# Side-chain substitutions in a minibinder against an HTH arsR-type protein

The target is an HTH arsR-type domain-containing protein from Nitrososphaera.

Target sequence: MKGTLDSITASSKWIEQTLSSKVRIRILVFLAANRGRAFSRYKISSATNVSAKEVSKHMKILVEAKLVKTVSGGVMLYSFDEGELALLFAEFLRRCVS

Starting binder sequence: SKSLKEIALAILSKKIHIAVYILKAILSDEEEEDEELEEVAEFIKEMADSGSKEEAEKAMEILEEIFKQLLKEIQ

Structure prediction before any mutation:
């Protein structure tokens, strides 16, 4: 356990090796920064430089985790979730940036 | 009834558990389980649940460092 903690605190390579995490957190941060607004996968795609297909893949994961919610039944739109978990995460992100 | 110190520790522990949940959701691989991530997540949660304010504060510092590094990667 001590060695695992040292690995976490000493190096970012473990995190960098997870390419999916880079894309997923980029999308999540975009939505959190635009809280209260809803976007199509195509607008998210252009804003984050992620293909619309990849956006859809990550949206499924983020919706299941309750970090993102779907809006509208006619055209699928996504928004940062307004539940307790998502709001606590938004506060935590603000602390990490400042 | 609980003291203010016990209430503050419970709130911190809850925040740590939520942050670990989110970290796992962000870093999870659909096709491959990450045993190192699971081990790290469990260790951080054990620190949060230890009953020690010092251990819980260390757990939060570790999580903050992890998320700061993730945020650097997205620029």
């Amino acid at each position: 356990m001590k060695g695992t903690l040292d690995s976490i605190t000493a190096s970012s390579k473990w995190i960098e090796q997870t390419l999916s995490s880079k894309v997923r957190i980029r999308i999540l941060v975009f939505l959190a920064a635009n809280r209260g607004r809803a976007f199509s996968r195509y607008k998210i795609s252009s804003a984050t430089n992620v293909s619309a297909k990849e956006v859809s893949k990550h949206m499924k994961i983020l919706v299941e985790a309750k970090l993102v919610k779907t809006v509208s039944g006619g055209v699928m739109l996504y928004s940062f979730d307004e539940g307790e978990l998502a709001l606590l995460f938004a506060e935590f992100l603000r602390r990490c940036v400042s | 009834s609980k003291s203010l110190k016990e209430i503050a520790l419970a709130i911190l522990s809850k925040k740590i558990h939520i942050a670990v949940y989110i970290l796992k959701a962000i870093l999870s691989d659909e096709e491959e389980e990450d045993e190192e991530l699971e081990e790290v997540a469990e260790f951080i949660k054990e620190m949060a649940d230890s009953g020690s304010k010092e251990e819980a504060e260390k757990a939060m510092e570790i999580l903050e460092e992890i998320f700061k590094q993730l945020l650097k990667e997205i620029q």

All structures and all effects of sequence changes described here are computed predictions, not measurements.

## Binder positions near target F92 and I25

The first variant combines A19→G in binder helix 1 with E64→D in helix 3. A19 has no consistent target contact, while E64 lies against target F92 and forms a salt bridge with target R95. The starting design is predicted to be outperformed, and this variant becomes the current lead.

G19 grazes target L88 and F92, and the shorter D64 keeps both glutamate contacts. Binder K15 gains packing on target L88 and a salt bridge with target E91, and binder I66 reaches target W14. Smaller side chains may let the helices settle closer, although neither substitution can be credited alone.

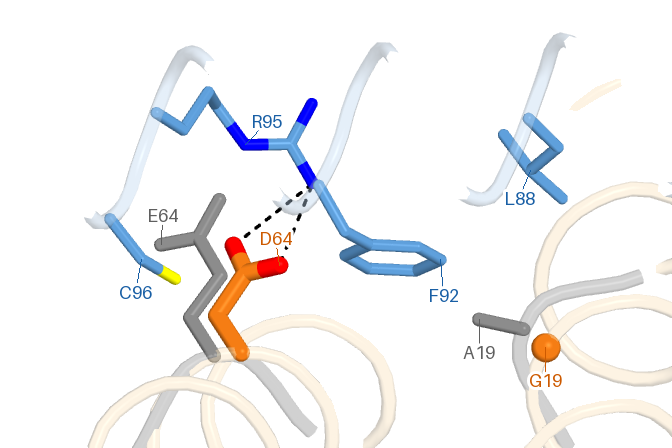
A19→G and E64→D near target L88, F92, R95 and C96, with old side chains in gray, new ones in orange and target residues in blue. Dashes in these pictures mark polar contacts in a single prediction; the text counts only contacts that most of the models share.

I74→T alters the end of helix 3, where the isoleucine rests on target I25 and V29. The binder's predicted hold loosens, and the lead is retained. The variant cannot be placed reliably on the target. Threonine is smaller and carries a hydroxyl, so it probably covers these aliphatic residues less well.

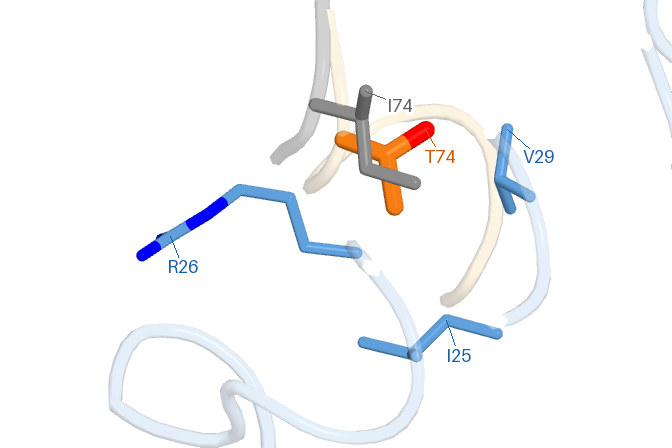
I74→T beside target I25, R26 and V29.

F67→M replaces a helix 3 ring that packs against target F89 and F92. The computed verdict for binding is impairment, so F67 stays. No dependable pose emerges. Methionine is also hydrophobic, which suggests that this aromatic patch needs the flat, rigid shape of phenylalanine as well as its nonpolar character.

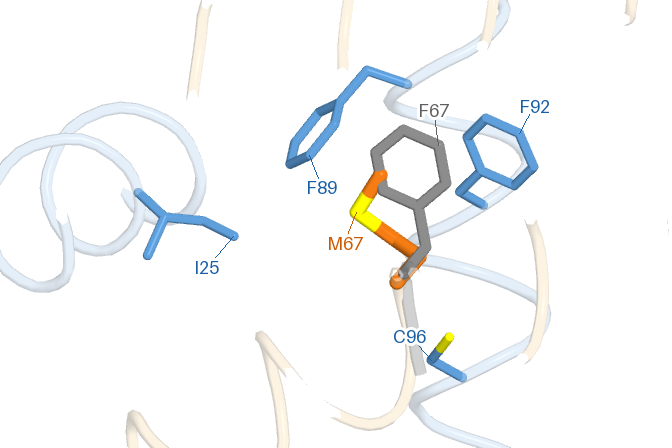
F67→M among target I25, F89, F92 and C96.

## Helix 1 and helix 2

The next variant pairs L27→E, at the end of helix 1, with E36→M in helix 2. L27 lightly contacts target W14, T18, S21 and R24, and E36 lies on target W14. After these substitutions the predicted affinity is much lower, and both are dropped. The bound arrangement is uncertain. A carboxylate at position 27 may be costly to shield from water despite the nearby target arginine, but E36→M could also be responsible.

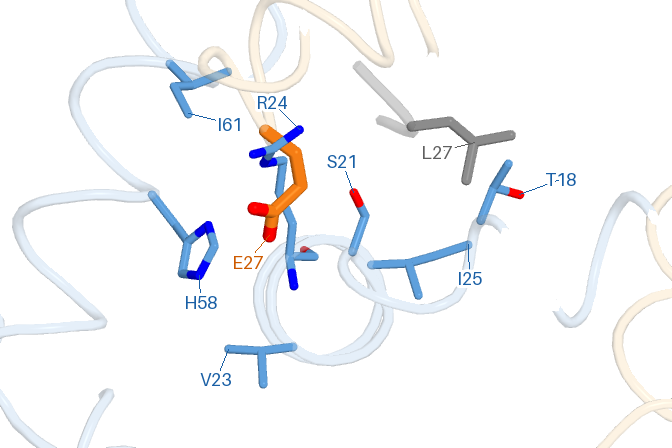
L27→E, overlaid on the lead's pose, with target T18, S21, R24 and I25 among the residues drawn.

F43→E in helix 2 is combined with the reversion D64→E. F43 packs on target L5, while D64 contacts target F92 and pairs with target R95. This variant is predicted to bind less avidly than the current lead and is not kept.

E43 still touches target L5, and E64 keeps the salt bridge while adding packing on target R95. However, binder K15 loses its bridge to target E91, and binder I22 and L71 lose contact with target L88 and I25, respectively. A charge beside leucine is plausibly unfavorable, and the reversion may undo part of the earlier gain.

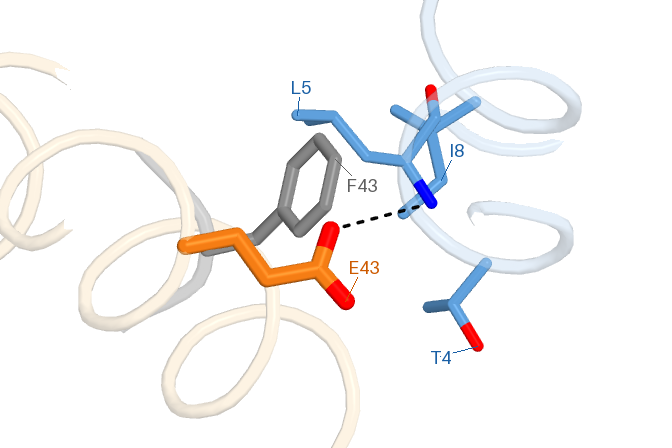
F43→E next to target T4, L5 and I8.

K15→M in helix 1 is tested with I66→V in helix 3. K15 lies along target L88 and pairs with target E91, and I66 contacts target W14 and I15. The current lead is predicted to remain the better binder by a wide margin. The variant has no well-defined pose. Methionine cannot form the salt bridge and valine offers less nonpolar surface, so either loss could contribute.

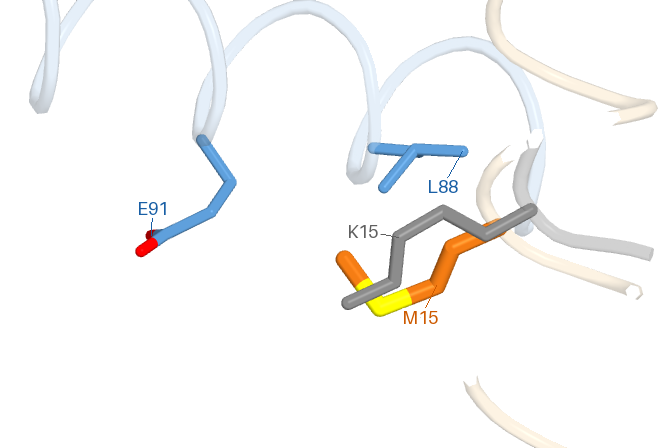
K15→M near target L88 and E91.

Another variant carries G19→I and, in helix 3, E55→L. G19 only skims target L88 and F92, and E55 has no stable contact with the target. The modelled hold loosens sharply, and neither substitution is carried forward. The placement of the binder is unresolved. A branched side chain at position 19 may crowd a close approach between helices, consistent with the earlier gain that included glycine, although E55→L is not ruled out.

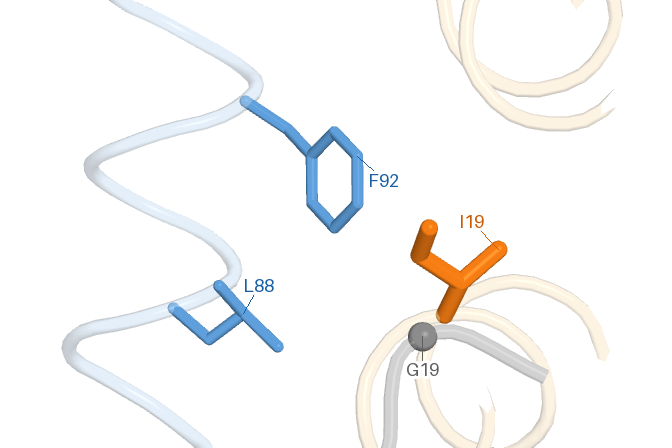
G19→I, overlaid on the lead's pose, beside target L88 and F92.

L27→F changes only the leucine that brushes target W14, T18, S21 and R24. The predicted verdict is severe impairment, and leucine is retained. No trustworthy complex is obtained. The light contacts of L27 evidently need not mean spare room, and an aromatic ring may be too bulky here.

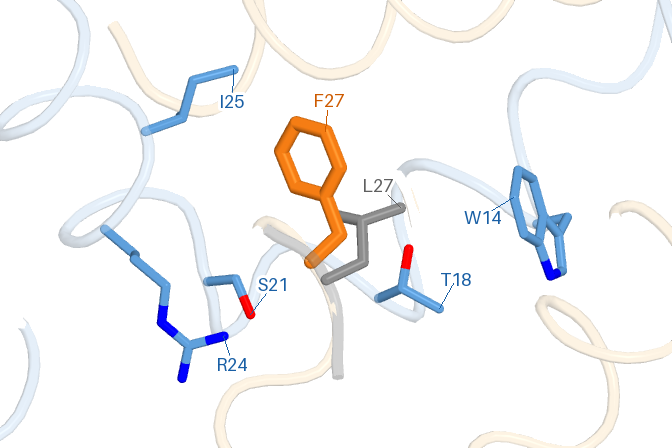
L27→F, overlaid on the lead's pose, among target W14, T18, S21, R24 and I25.

## Around the target's W14–I25 segment and aromatic patch

L70→Y replaces a helix 3 leucine that sits against target I25. The computed affinity is far lower, so the lead stands. The variant finds no convincing position on the target. Tyrosine adds both bulk and a polar group, which probably fit poorly against this aliphatic surface.

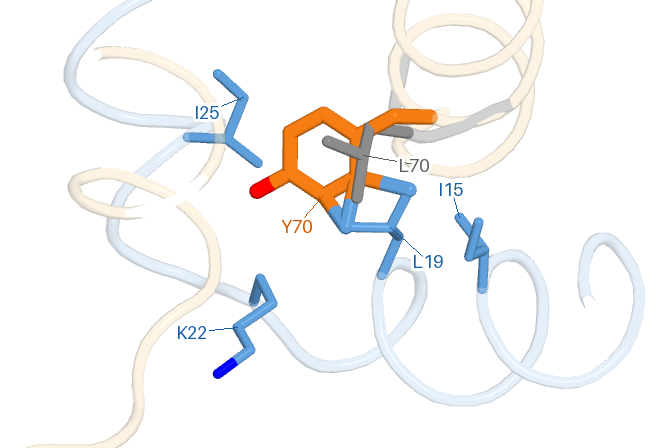
L70→Y with target I15, L19, K22 and I25.

L27→I exchanges the leucine near target W14, T18, S21 and R24 for its isomer. This variant is expected to bind less avidly than the current lead and is set aside. Its pose is also uncertain, though the penalty is smaller than with phenylalanine. Since size and hydrophobicity are preserved, shape or helix stability may matter: isoleucine branches next to the backbone and suits helices less well. The sparse contacts alone do not explain the sensitivity.

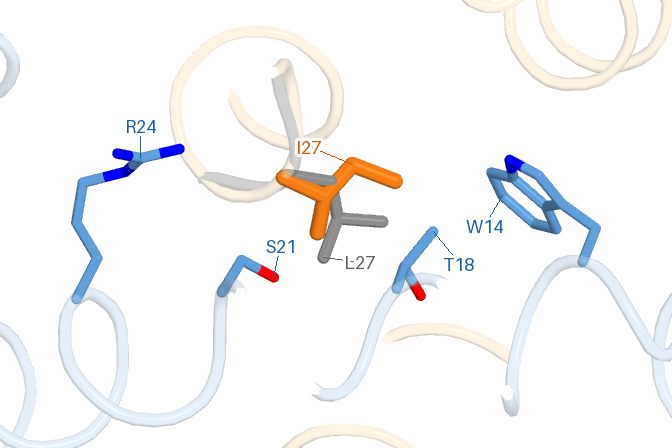
L27→I near target W14, T18, S21 and R24.

F43→E is next paired with E73→K in helix 3. F43 contacts target L5, while E73 packs on target K22 and forms a salt bridge with it. The current lead is predicted to stay the better binder.

E43 shifts to target M1. K73 lies against target E16 and L19 without a salt bridge, and binder L70 also reaches target L19. Binder K15 loses target L88 and E91, and binder Y21 loses its hydrogen bond to the backbone of target A65. Breaking the pair with target K22 is a plausible cost, but so is F43→E, which this variant shares with an earlier setback.

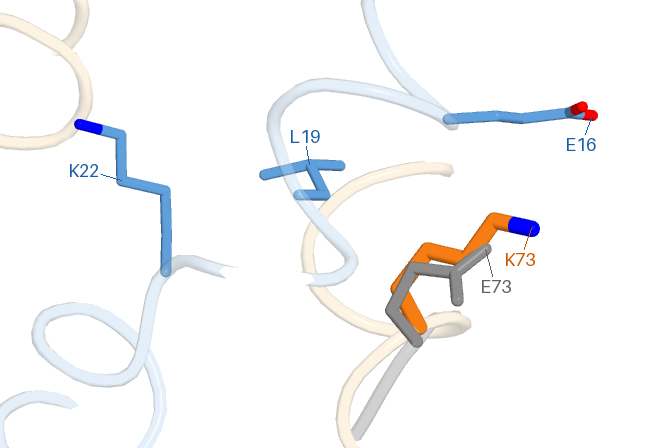
E73→K beside target E16, L19 and K22.

F67→Y adds a hydroxyl to the ring that contacts target F89 and F92. The predicted hold loosens greatly, and the substitution is discarded. No reliable binding mode is found. The penalty exceeds that of methionine, suggesting that an extra polar group among these rings costs more than losing aromaticity.

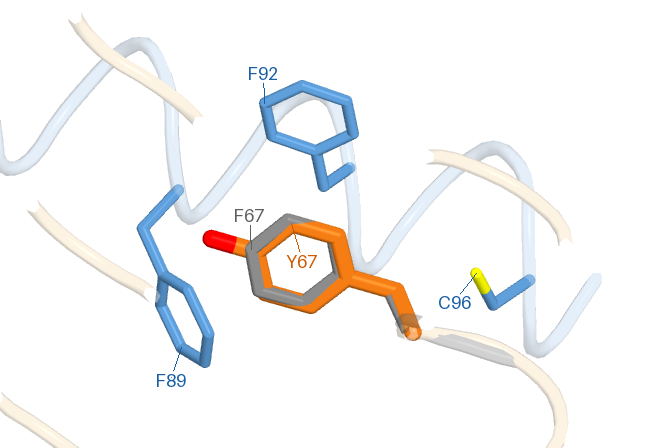
F67→Y with target F89, F92 and C96.

## Helix 1 against target E84–L88

K14→R changes a helix 1 lysine that forms a salt bridge with target E84. The computed verdict for binding is improvement, and the variant becomes the current lead. R14 makes the same bridge, so no new contact accounts for the gain. Arginine's longer reach and its ability to donate paired hydrogen bonds may suit the carboxylate better.

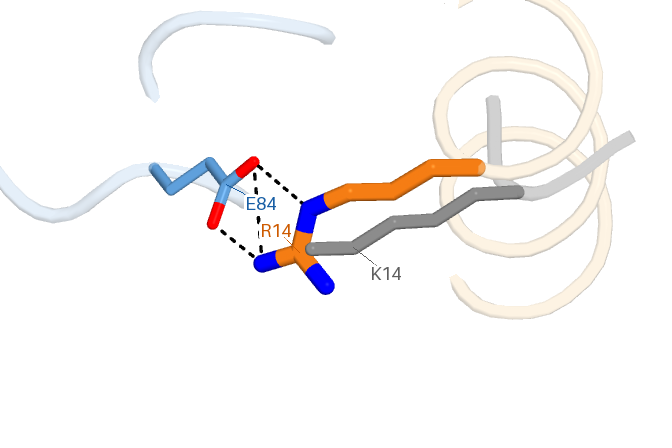
K14→R opposite target E84.

One helical turn along, I18→M replaces a residue packed against target E84, L85 and L88. The predicted affinity is much higher, and this variant, which retains R14, takes over as the lead.

M18 touches the same residues. Elsewhere, binder Y21 loses its hydrogen bond to the backbone of target A65, and binder K15 comes close to the like-charged target R95. These changes do not explain the gain. A flexible, unbranched side chain may fit the leucine surface more closely, and methionine also favors helices more than isoleucine does.

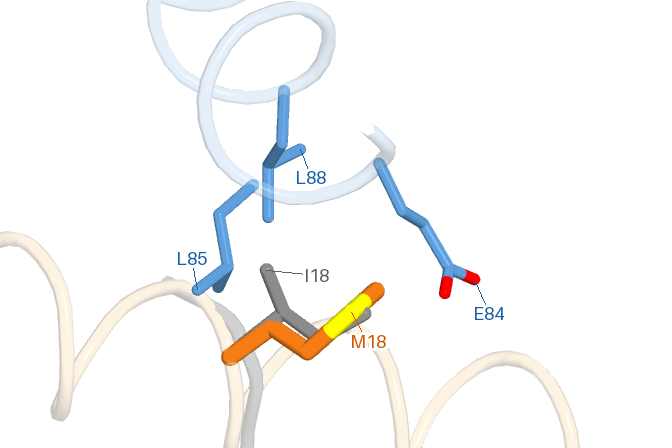
I18→M against target E84, L85 and L88.

## Helix 3 and the target's terminal helices

L63→Y and Q69→Y introduce two aromatic residues into helix 3. L63 packs on target F92, while Q69 rests on target S12 and hydrogen-bonds to the backbone of target T9. The variant is predicted to bind far less avidly than the current lead and is rejected. Its orientation on the target is unclear. Either ring could crowd the interface, and replacing the glutamine amide probably sacrifices the hydrogen bond.

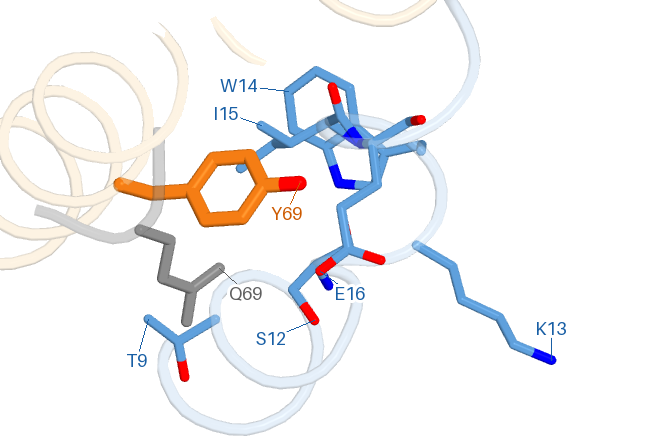
Q69→Y, overlaid on the lead's pose, near target T9, S12, W14 and E16.

K15→F is combined with D64→T. K15 packs on target L88 and pairs with target E91, though it also lies near the positive target R95, with which D64 forms a salt bridge. The current lead is predicted to remain the better binder.

F15 only grazes target L88, and T64 only grazes target F92 and R95. Both salt bridges disappear with little packing in return, which probably outweighs any relief from charge repulsion. The individual effects cannot be separated.

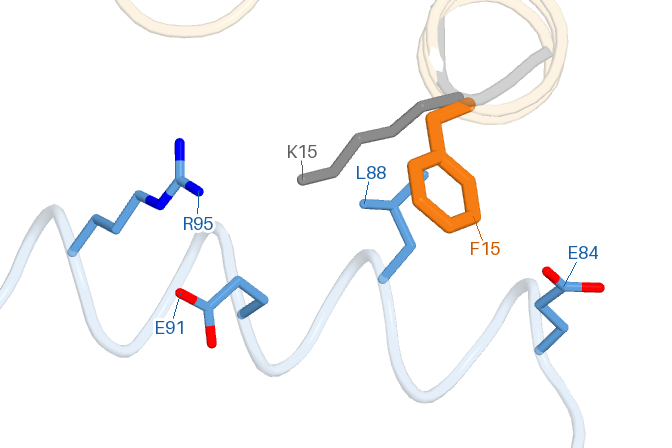
K15→F with target E84, L88, E91 and R95.

K68→R replaces a helix 3 lysine that lies against target C96. The modelled hold is essentially unchanged, and the lead keeps K68. R68 retains the contact. Binder V40 and I62 lose packing on target W14 and L5, respectively, and binder Q69 loses its hydrogen bond to target T9, with no evident net cost. Position 68 probably contributes through its aliphatic stem, which both residues provide.

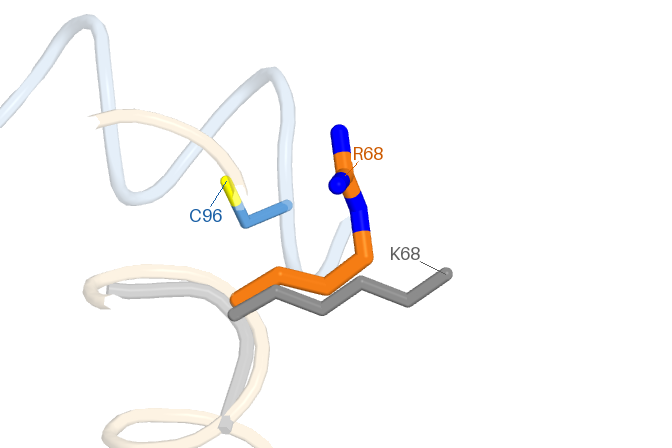
K68→R beside target C96.

F67→H places a smaller, polar ring where phenylalanine meets target F89 and F92. The predicted verdict is strong impairment, and F67 is retained. No credible pose results. Together with tyrosine and methionine, this suggests that the site prefers a nonpolar ring and tolerates polarity least.

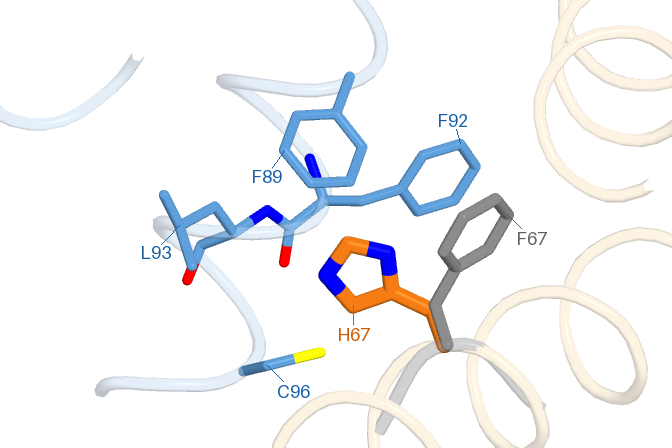
F67→H, overlaid on the lead's pose, among target F89, F92, L93 and C96.

## The resulting design

The best design overall carries K14→R, I18→M, A19→G and E64→D. It is predicted to bind far better than the starting design, and its interface is modelled with confidence.

Final binder sequence: SKSLKEIALAILSRKIHMGVYILKAILSDEEEEDEELEEVAEFIKEMADSGSKEEAEKAMEILDEIFKQLLKEIQ

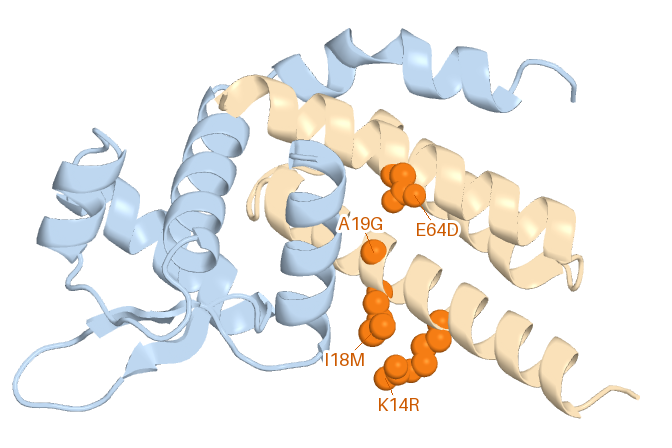
The final complex, with the target in pale blue, the binder in pale orange and side chains that differ from the start as orange spheres.

## What the target favors

The predictions favor a closely fitted hydrophobic center. Binder position 67 suits phenylalanine against target F89 and F92, position 70 suits leucine against target I15 and I25, and position 74 suits isoleucine against target I25 and V29. Methionine is preferred to isoleucine at position 18, over target L85 and L88, and leucine is preferred at position 27 despite its modest contacts. Binder I22 and I26 add nonpolar packing and binder backbone groups hydrogen-bond to target R24, though these were not varied.

Around this center, the predictions favor complementary charges, most clearly binder R14 opposite target E84. Evidence from paired substitutions also supports binder K15 opposite target E91, D64 opposite target R95 and E73 opposite target K22, along with glycine at position 19. Position 68 accepts lysine or arginine.

The changes to avoid are polar groups at binder positions 67 and 74, loss of the ring at 67, and aromatic bulk at 27 or 70. With less certainty, the predictions also argue against a large residue at 19, an acid at 43, tyrosines at 63 and 69 together, and removal of the peripheral salt bridges.